Mutating an antibody Fv against a helix-turn-helix protein from Cnuella takakiae

The starting design was an antibody Fv that sat across one helix of the target, a helix-turn-helix protein from Cnuella takakiae, and the loop following it. All structures and binding effects described here were predicted by computer, not measured in a lab.

Target sequence: MNPNAEKIHFKDEASLKSIGQKIRAARKQNGLTIAALAFKCGVDDSQIGRMERGETNFTILSLLQVAHHLSTDPKELLP

Starting Fv: VH: EVQLQESGPSLVKPSQTLSLTCSVTGDSITSGAWSWIRKFPGNKLEYMGYINYSGKTLYHPSLKSRISITRDTSKNQHYLQLSSVTTEDTATYYCANLLKNYWGEGTLVTVSA VL: DIVLTQSPATLSVTPGDSVSLSCRASQSVEIVLHWYQQKSHESPRLLIKYATTLVSGIPSRFSGSGSGTDFTLSINSVETEDFGMYFCQQLGSDLDTFGGGTKLEIK

Folding the sequences together gives this model.
Amino acid sequence: MNPNAEKIHFKDEASLKSIGQKIRAARKQNGLTIAALAFKCGVDDSQIGRMERGETNFTILSLLQVAHHLSTDPKELLP
Amino acid sequence: EVQLQESGPSLVKPSQTLSLTCSVTGDSITSGAWSWIRKFPGNKLEYMGYINYSGKTLYHPSLKSRISITRDTSKNQHYLQLSSVTTEDTATYYCANLLKNYWGEGTLVTVSA
Amino acid sequence: DIVLTQSPATLSVTPGDSVSLSCRASQSVEIVLHWYQQKSHESPRLLIKYATTLVSGIPSRFSGSGSGTDFTLSINSVETEDFGMYFCQQLGSDLDTFGGGTKLEIK
């Protein structure tokens, strides 16, 4: 991104919800509670909850961390 | 290469307990959740339940009074017990890890007098 | 408990036909619905994940669509190897459930 250009604000609530739904499904298939996944990732429960509901534009590294602890390919979580 | 293999008796009498073993090679049962699914003669599938990495279980409500899923991590095996069986429990039983798309070959269990 | 109703129960077709199989959920499962194929004496084979994502190695003639409560598996130009049972599976609730299946058979 060119730091001197007018910043284009990208919003894609549908993609964030899709990713969140996949995270929740993978978490449930691992038999993990939100609290257990949060503990594994070193974040608080509310962060996992917001990701699952599509309520946060989390970083790519946050997604990779979640995928790691769910033993799932992060590409499968993307839309 | 991950392999799941079901084993156990192919014939069980009504009112007895159906007991099956899932032997897993190539991955550890302490990773993820490991499930039992059955297919009835009419080609209908039923998800029965799982045992997860910590030994916690979740069961289909219709089976909750009769089902037990356990494991032996030293043998890398998990087990299905279904008590008080009737002829309606005749099915092919599969063990699986659904997230990783691992399926056993299935074993037919017939419940007959 | 989420009920998945698949229709039709049986679909008789000639190779080369294009078909659509329906799965309807009793309540929303969002996009968390998978499609499986099962041939006689085989384990279920995963075709589509999350309503629309084609699994690696599955032919591109298979596709999935839908969200919420109404889902469709489409097979464009059915081949002889495609005959068998097709199941939808939801993972949107705490307990996974399967649909009753659709049998795809040769006319």

Numbering runs sequentially along each chain rather than by an antibody scheme. Binder residues are marked HC (heavy chain) or LC (light chain), and unmarked residues belong to the target.

The light chain covered much of the helix. LC Glu30, LC Ile31, LC Val32 and LC Tyr50 lay along Ser18, Gln21, Lys22 and Ala25, and LC Leu91 met Gln29. Salt bridges joined LC Asp94 to Lys28 and the framework residue LC Lys49 to Glu76. The heavy chain took the end of the helix and the loop, with HC Leu99 against Ala26 and Gln29, HC Ala33 at Asn30, HC Tyr50 at Gly31 and HC Tyr53 at Leu32. HC Asn52 hydrogen bonded to the Gly31 backbone. Each variant was made from, and compared with, the best design up to that point, which I call the working design.

The first variant was LC Ser93Trp, in CDR-L3, where the serine only grazed Lys28. The predicted binding came out weaker than for the working design. The variant could not be placed on the target with confidence, so its contacts are unknown. Possibly a bulky indole was hard to accommodate right beside the LC Asp94 salt bridge.

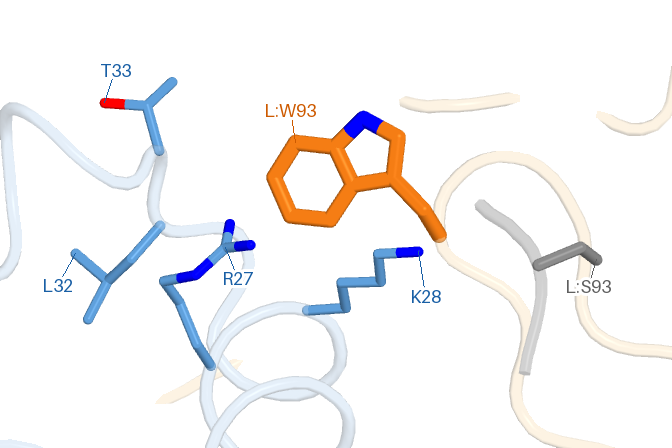
LC Ser93Trp, laid onto the earlier design's pose near Arg27, Lys28, Leu32 and Thr33, with the old side chain gray, the new one orange and target residues blue. These views use one predicted model apiece and draw its polar contacts as dashes; only those that persist from model to model count as bonds in the text.

LC Tyr50Arg replaced the CDR-L2 tyrosine that rested against Lys22. Computed against the working design, the mutation was strongly negative for binding. Again no reliable bound arrangement emerged. An aromatic ring makes a good surface for a lysine side chain to lie on, and arginine probably gave that up while bringing a positive charge close to another.

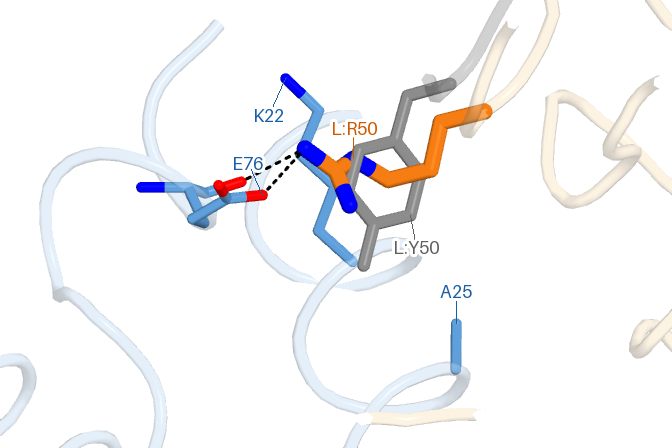
LC Tyr50Arg, with the target's Lys22, Ala25 and Glu76.

LC Ile31Asn changed a CDR-L1 residue that touched Ser18, Gln21 and Lys22. Of the two designs, the working design was the better predicted binder by a wide margin. The variant had no dependable pose. Those target residues are polar, but glutamine and lysine have nonpolar stems, and I suspect isoleucine covered them in a way that a polar amide could not.

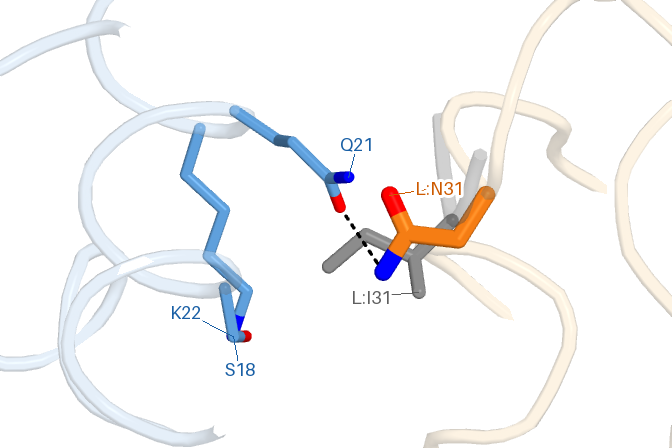
LC Ile31Asn, with the target's Ser18, Gln21 and Lys22.

LC Gly92Arg put a long side chain on a CDR-L3 position that had only brushed Lys28. Carrying it, the Fv was greatly improved in predicted binding, and this became the working design. LC Arg92 made a hydrogen bond to Lys28 involving the backbone, although its charge sat close to both Arg24 and Lys28. Charge alone would have argued against this mutation. The new bond may have outweighed the repulsion, and replacing a flexible glycine may also have steadied the loop.

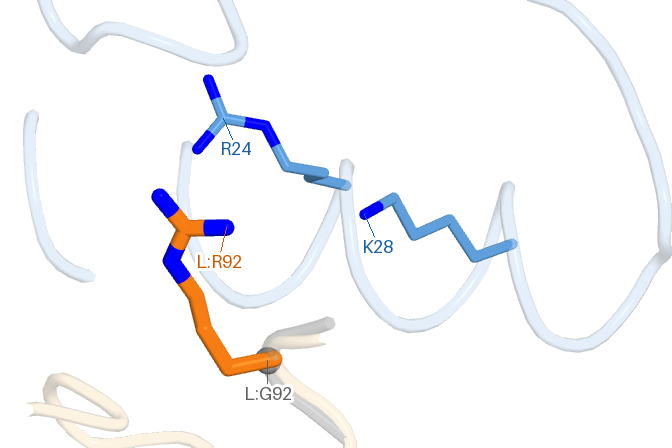
LC Gly92Arg, with the target's Arg24 and Lys28.

HC Ser31Thr added a methyl group to a CDR-H1 residue with no consistent contact on the target. The predicted binding was essentially unchanged, and the working design kept its serine. Threonine did not engage the target either, which is the likely reason so small a change made little difference.

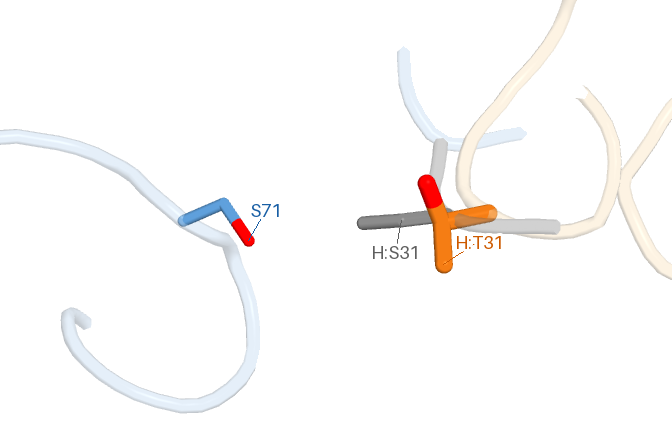
HC Ser31Thr, with the target's Ser71.

HC Ala33Arg, also in CDR-H1, replaced the small side chain that sat against Asn30. In the calculation it was heavily negative for binding relative to the working design. No trustworthy complex was obtained. Where a methyl group already reached the target, there was probably too little room for a long, charged side chain.

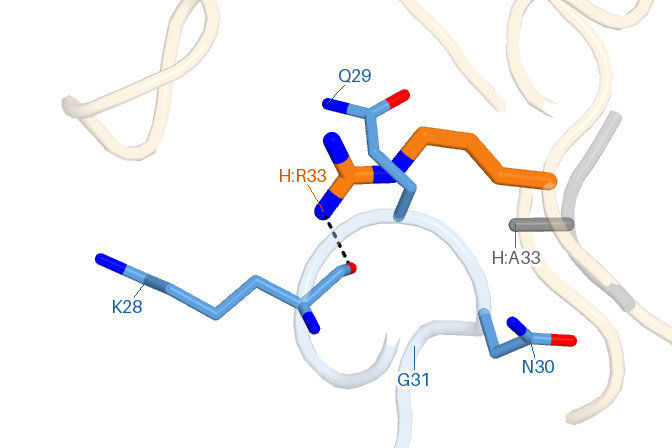
HC Ala33Arg, with the target's Lys28, Gln29, Asn30 and Gly31.

HC Tyr53Ile altered the CDR-H2 tyrosine that leaned on Leu32. Between this variant and the working design, the prediction favored the working design. Isoleucine touched Asn30 instead of Leu32, and elsewhere LC Ile31 picked up a backbone hydrogen bond to Gln21. The shorter, branched side chain seems to have traded a good hydrophobic partner for a polar one, a loss the extra bond evidently did not cover.

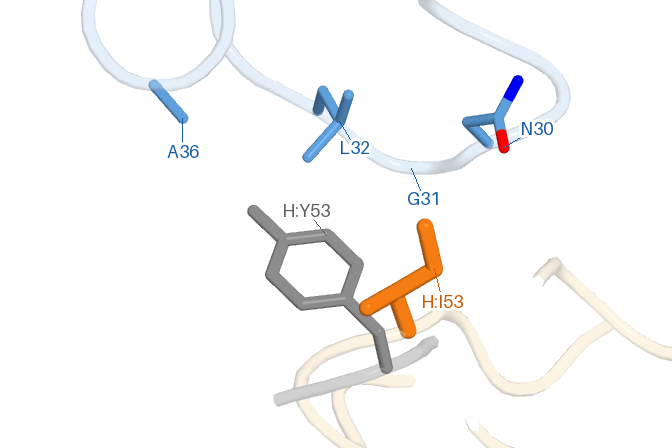
HC Tyr53Ile, with the target's Asn30, Gly31, Leu32 and Ala36.

HC Tyr50His swapped the ring lying over Gly31 for a smaller, more polar one. With this CDR-H2 mutation, the Fv was impaired in modelled binding. Histidine held no lasting contact, and HC Ala33 came away from Asn30, although LC Asp94 settled against Lys28 and the bond from LC Ile31 to Gln21 appeared again. Glycine leaves its backbone exposed, and the larger tyrosine was likely better able to reach and cover it.

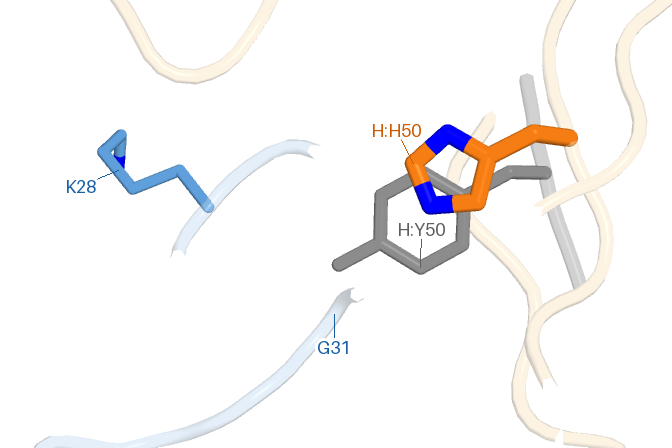
HC Tyr50His, with the target's Lys28 and Gly31.

HC Ala33Gly removed the methyl group that touched Asn30. The computed result was weaker binding than the working design's. Glycine lost that contact, and LC Arg92 lost its hydrogen bond to Lys28, while LC Ile31 gained the one to Gln21. Taken with the arginine variant, this suggests a snug site, where alanine filled a gap that glycine left empty and arginine overfilled.

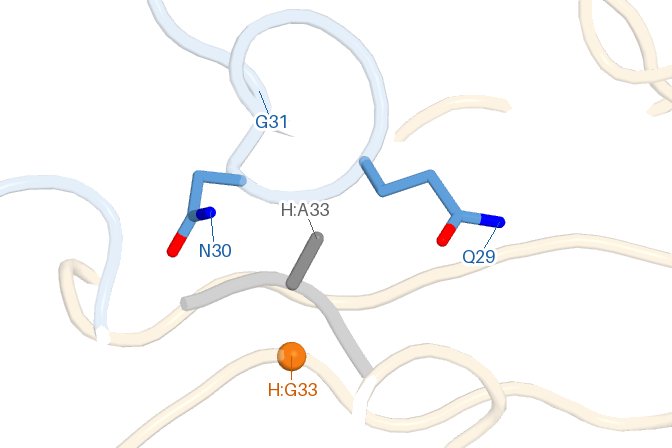
HC Ala33Gly, with the target's Gln29, Asn30 and Gly31.

LC Arg92Trp replaced the arginine that bonded to Lys28 and sat near the positive charges of that residue and Arg24. Computed against the working design, it was negative for binding. Tryptophan lay against Gln21 and Arg24, and its backbone hydrogen bond went to Arg24 instead of Lys28. New hydrogen bonds also linked LC Glu30 to Gln21 and LC Asp96 to Gln29. On paper that looks like a better interface, so the contacts do not readily explain the result, unless the link to Lys28 was especially valuable.

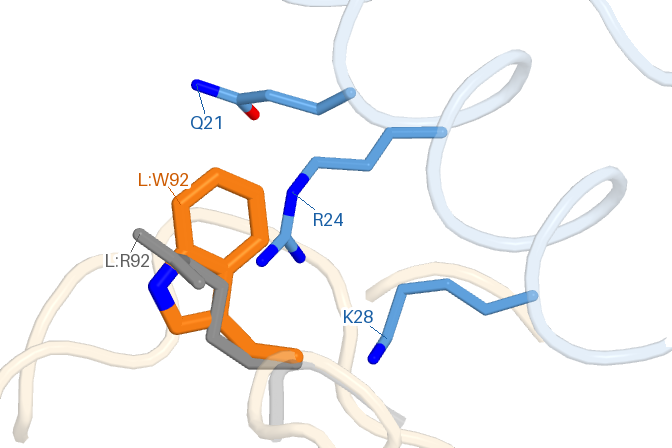
LC Arg92Trp, with the target's Gln21, Arg24 and Lys28.

LC Tyr50Trp enlarged the aromatic side chain next to Lys22. Of the pair, the working design was expected to bind better. Tryptophan kept the Lys22 contact and also reached Ala25, and LC Ile31 bonded to Gln21. The drop was smaller than with arginine, which suggests that a ring suited this spot but that the indole fitted less well than tyrosine despite touching more.

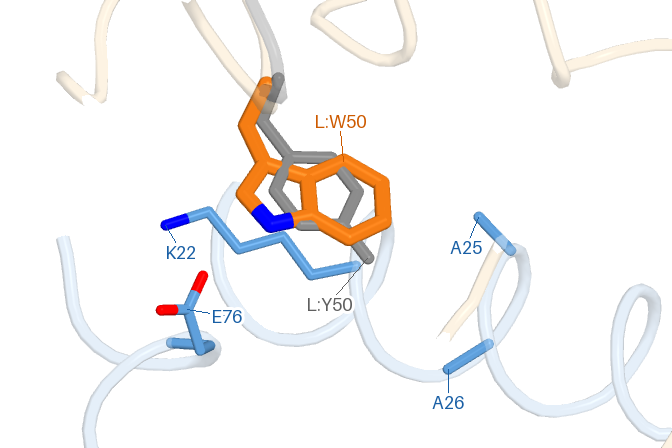
LC Tyr50Trp, with the target's Lys22, Ala25, Ala26 and Glu76.

LC Tyr50Val put a small, branched hydrocarbon in place of the same ring at Lys22. With valine there, the Fv was severely impaired in predicted binding. Its position on the target was left uncertain. Valine adds no charge, so repulsion cannot be the only way to spoil this site, and losing the broad aromatic face is the more plausible common cause.

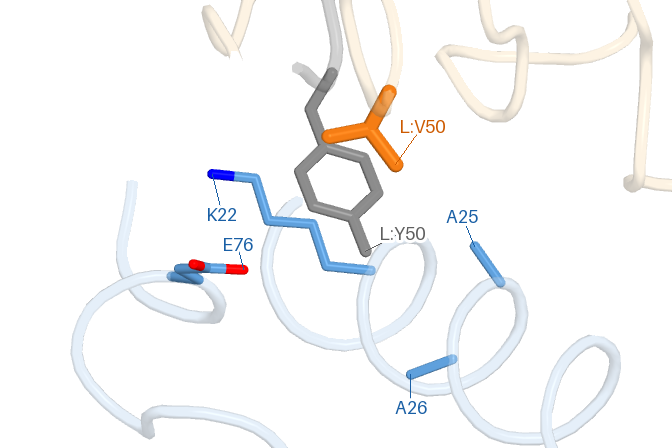
LC Tyr50Val, with the target's Lys22, Ala25, Ala26 and Glu76.

LC Asp96Thr neutralized a CDR-L3 residue in marginal contact with Gln29. The predicted binding improved, and the variant became the working design, now carrying LC Gly92Arg + LC Asp96Thr. Threonine still only skimmed Gln29. HC Leu99 lost touch with Gln29, and LC Ile31 gained the bond to Gln21, but that bond had also appeared in several variants that fared worse. The contacts therefore give no clear explanation. One possibility is that a carboxylate without a salt-bridge partner was costly to keep at the interface.

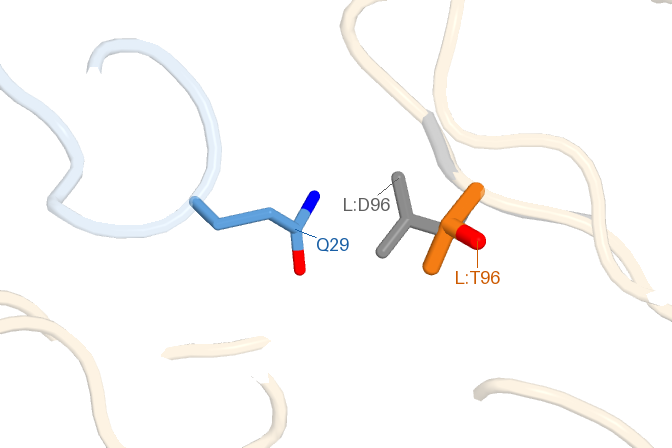
LC Asp96Thr, with the target's Gln29.

HC Leu99Gln changed the CDR-H3 leucine, which by then touched only Ala26. The calculation was positive for binding, and the mutation joined the working design. Glutamine kept Ala26, extended to Gln29 and Asn30, and hydrogen bonded to Gln29. Its neighbors engaged too, HC Leu98 with Gln29 and HC Lys100 with Ser71, while the bond between LC Ile31 and Gln21 disappeared. This end of the helix is rich in amides, so it likely suited a side chain that could hydrogen bond as well as fill space.

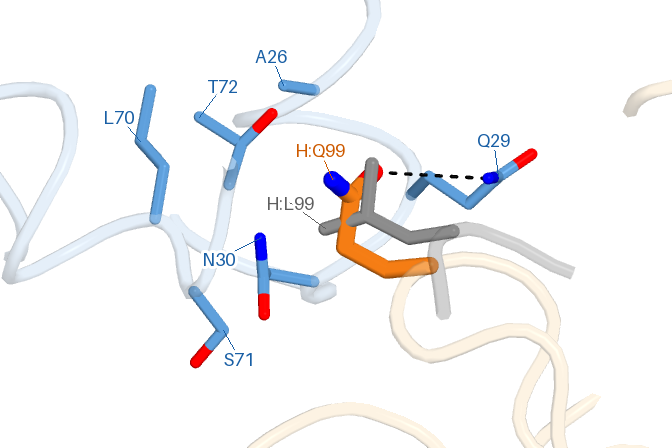
HC Leu99Gln, with the target's Ala26, Gln29, Asn30, Leu70, Ser71 and Thr72.

LC Tyr50Pro replaced the tyrosine at Lys22 with a compact residue that constrains the backbone. Of the two, the working design was by far the better modelled binder. Proline still touched Lys22 and LC Ile31 regained its bond to Gln21, but the heavy chain loosened. HC Gln99 lost its hydrogen bond to Gln29, and HC Leu98 and HC Lys100 lost their new contacts. As with arginine and valine, the aromatic face was gone, and proline may also have distorted CDR-L2 enough to shift the Fv.

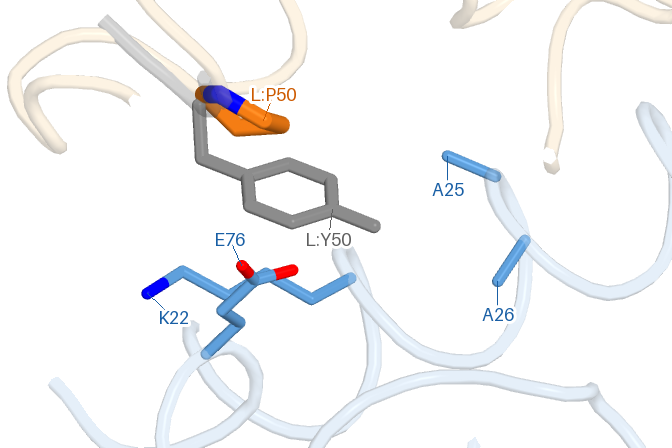
LC Tyr50Pro, with the target's Lys22, Ala25, Ala26 and Glu76.

The best design overall was LC Gly92Arg + LC Asp96Thr + HC Leu99Gln. It was predicted to bind far better than the starting Fv, with a confidently modelled interface.

Final Fv: VH: EVQLQESGPSLVKPSQTLSLTCSVTGDSITSGAWSWIRKFPGNKLEYMGYINYSGKTLYHPSLKSRISITRDTSKNQHYLQLSSVTTEDTATYYCANLQKNYWGEGTLVTVSA VL: DIVLTQSPATLSVTPGDSVSLSCRASQSVEIVLHWYQQKSHESPRLLIKYATTLVSGIPSRFSGSGSGTDFTLSINSVETEDFGMYFCQQLRSDLTTFGGGTKLEIK

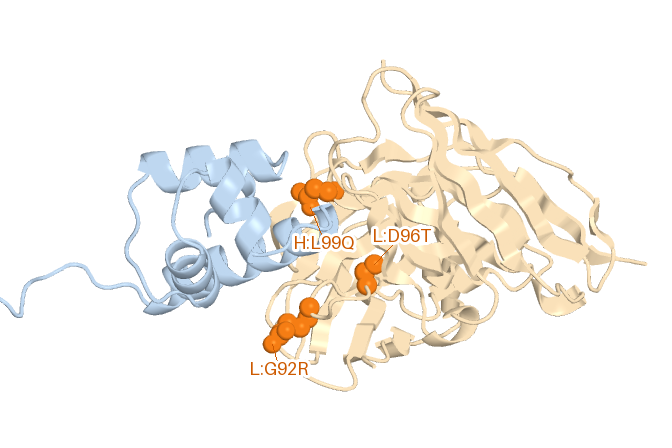
The final complex, with the target pale blue, the binder pale orange and the side chains that differ from the start as orange spheres.

For this target, the predictions favored nonpolar and aromatic cover along the helix, with isoleucine at LC 31 across Ser18, Gln21 and Lys22, and tyrosine at LC 50 against Lys22. At the helix end they favored hydrogen bonding, with arginine at LC 92 by Lys28 and glutamine at HC 99 by Gln29, along with a neutral threonine at LC 96. At Asn30 and the loop beyond, they preferred alanine at HC 33 and tyrosines at HC 50 and HC 53 over Gly31 and Leu32. The salt bridges from LC Asp94 and LC Lys49 and the HC Asn52 hydrogen bond remained in the final design, though none was tested by mutation.

The predictions argued most strongly against losing the aromatic ring at LC 50, putting asparagine at LC 31 or crowding HC 33. They also disfavored tryptophan at LC 50, LC 92 and LC 93, and smaller side chains at the heavy-chain positions that met Asn30, Gly31 and Leu32.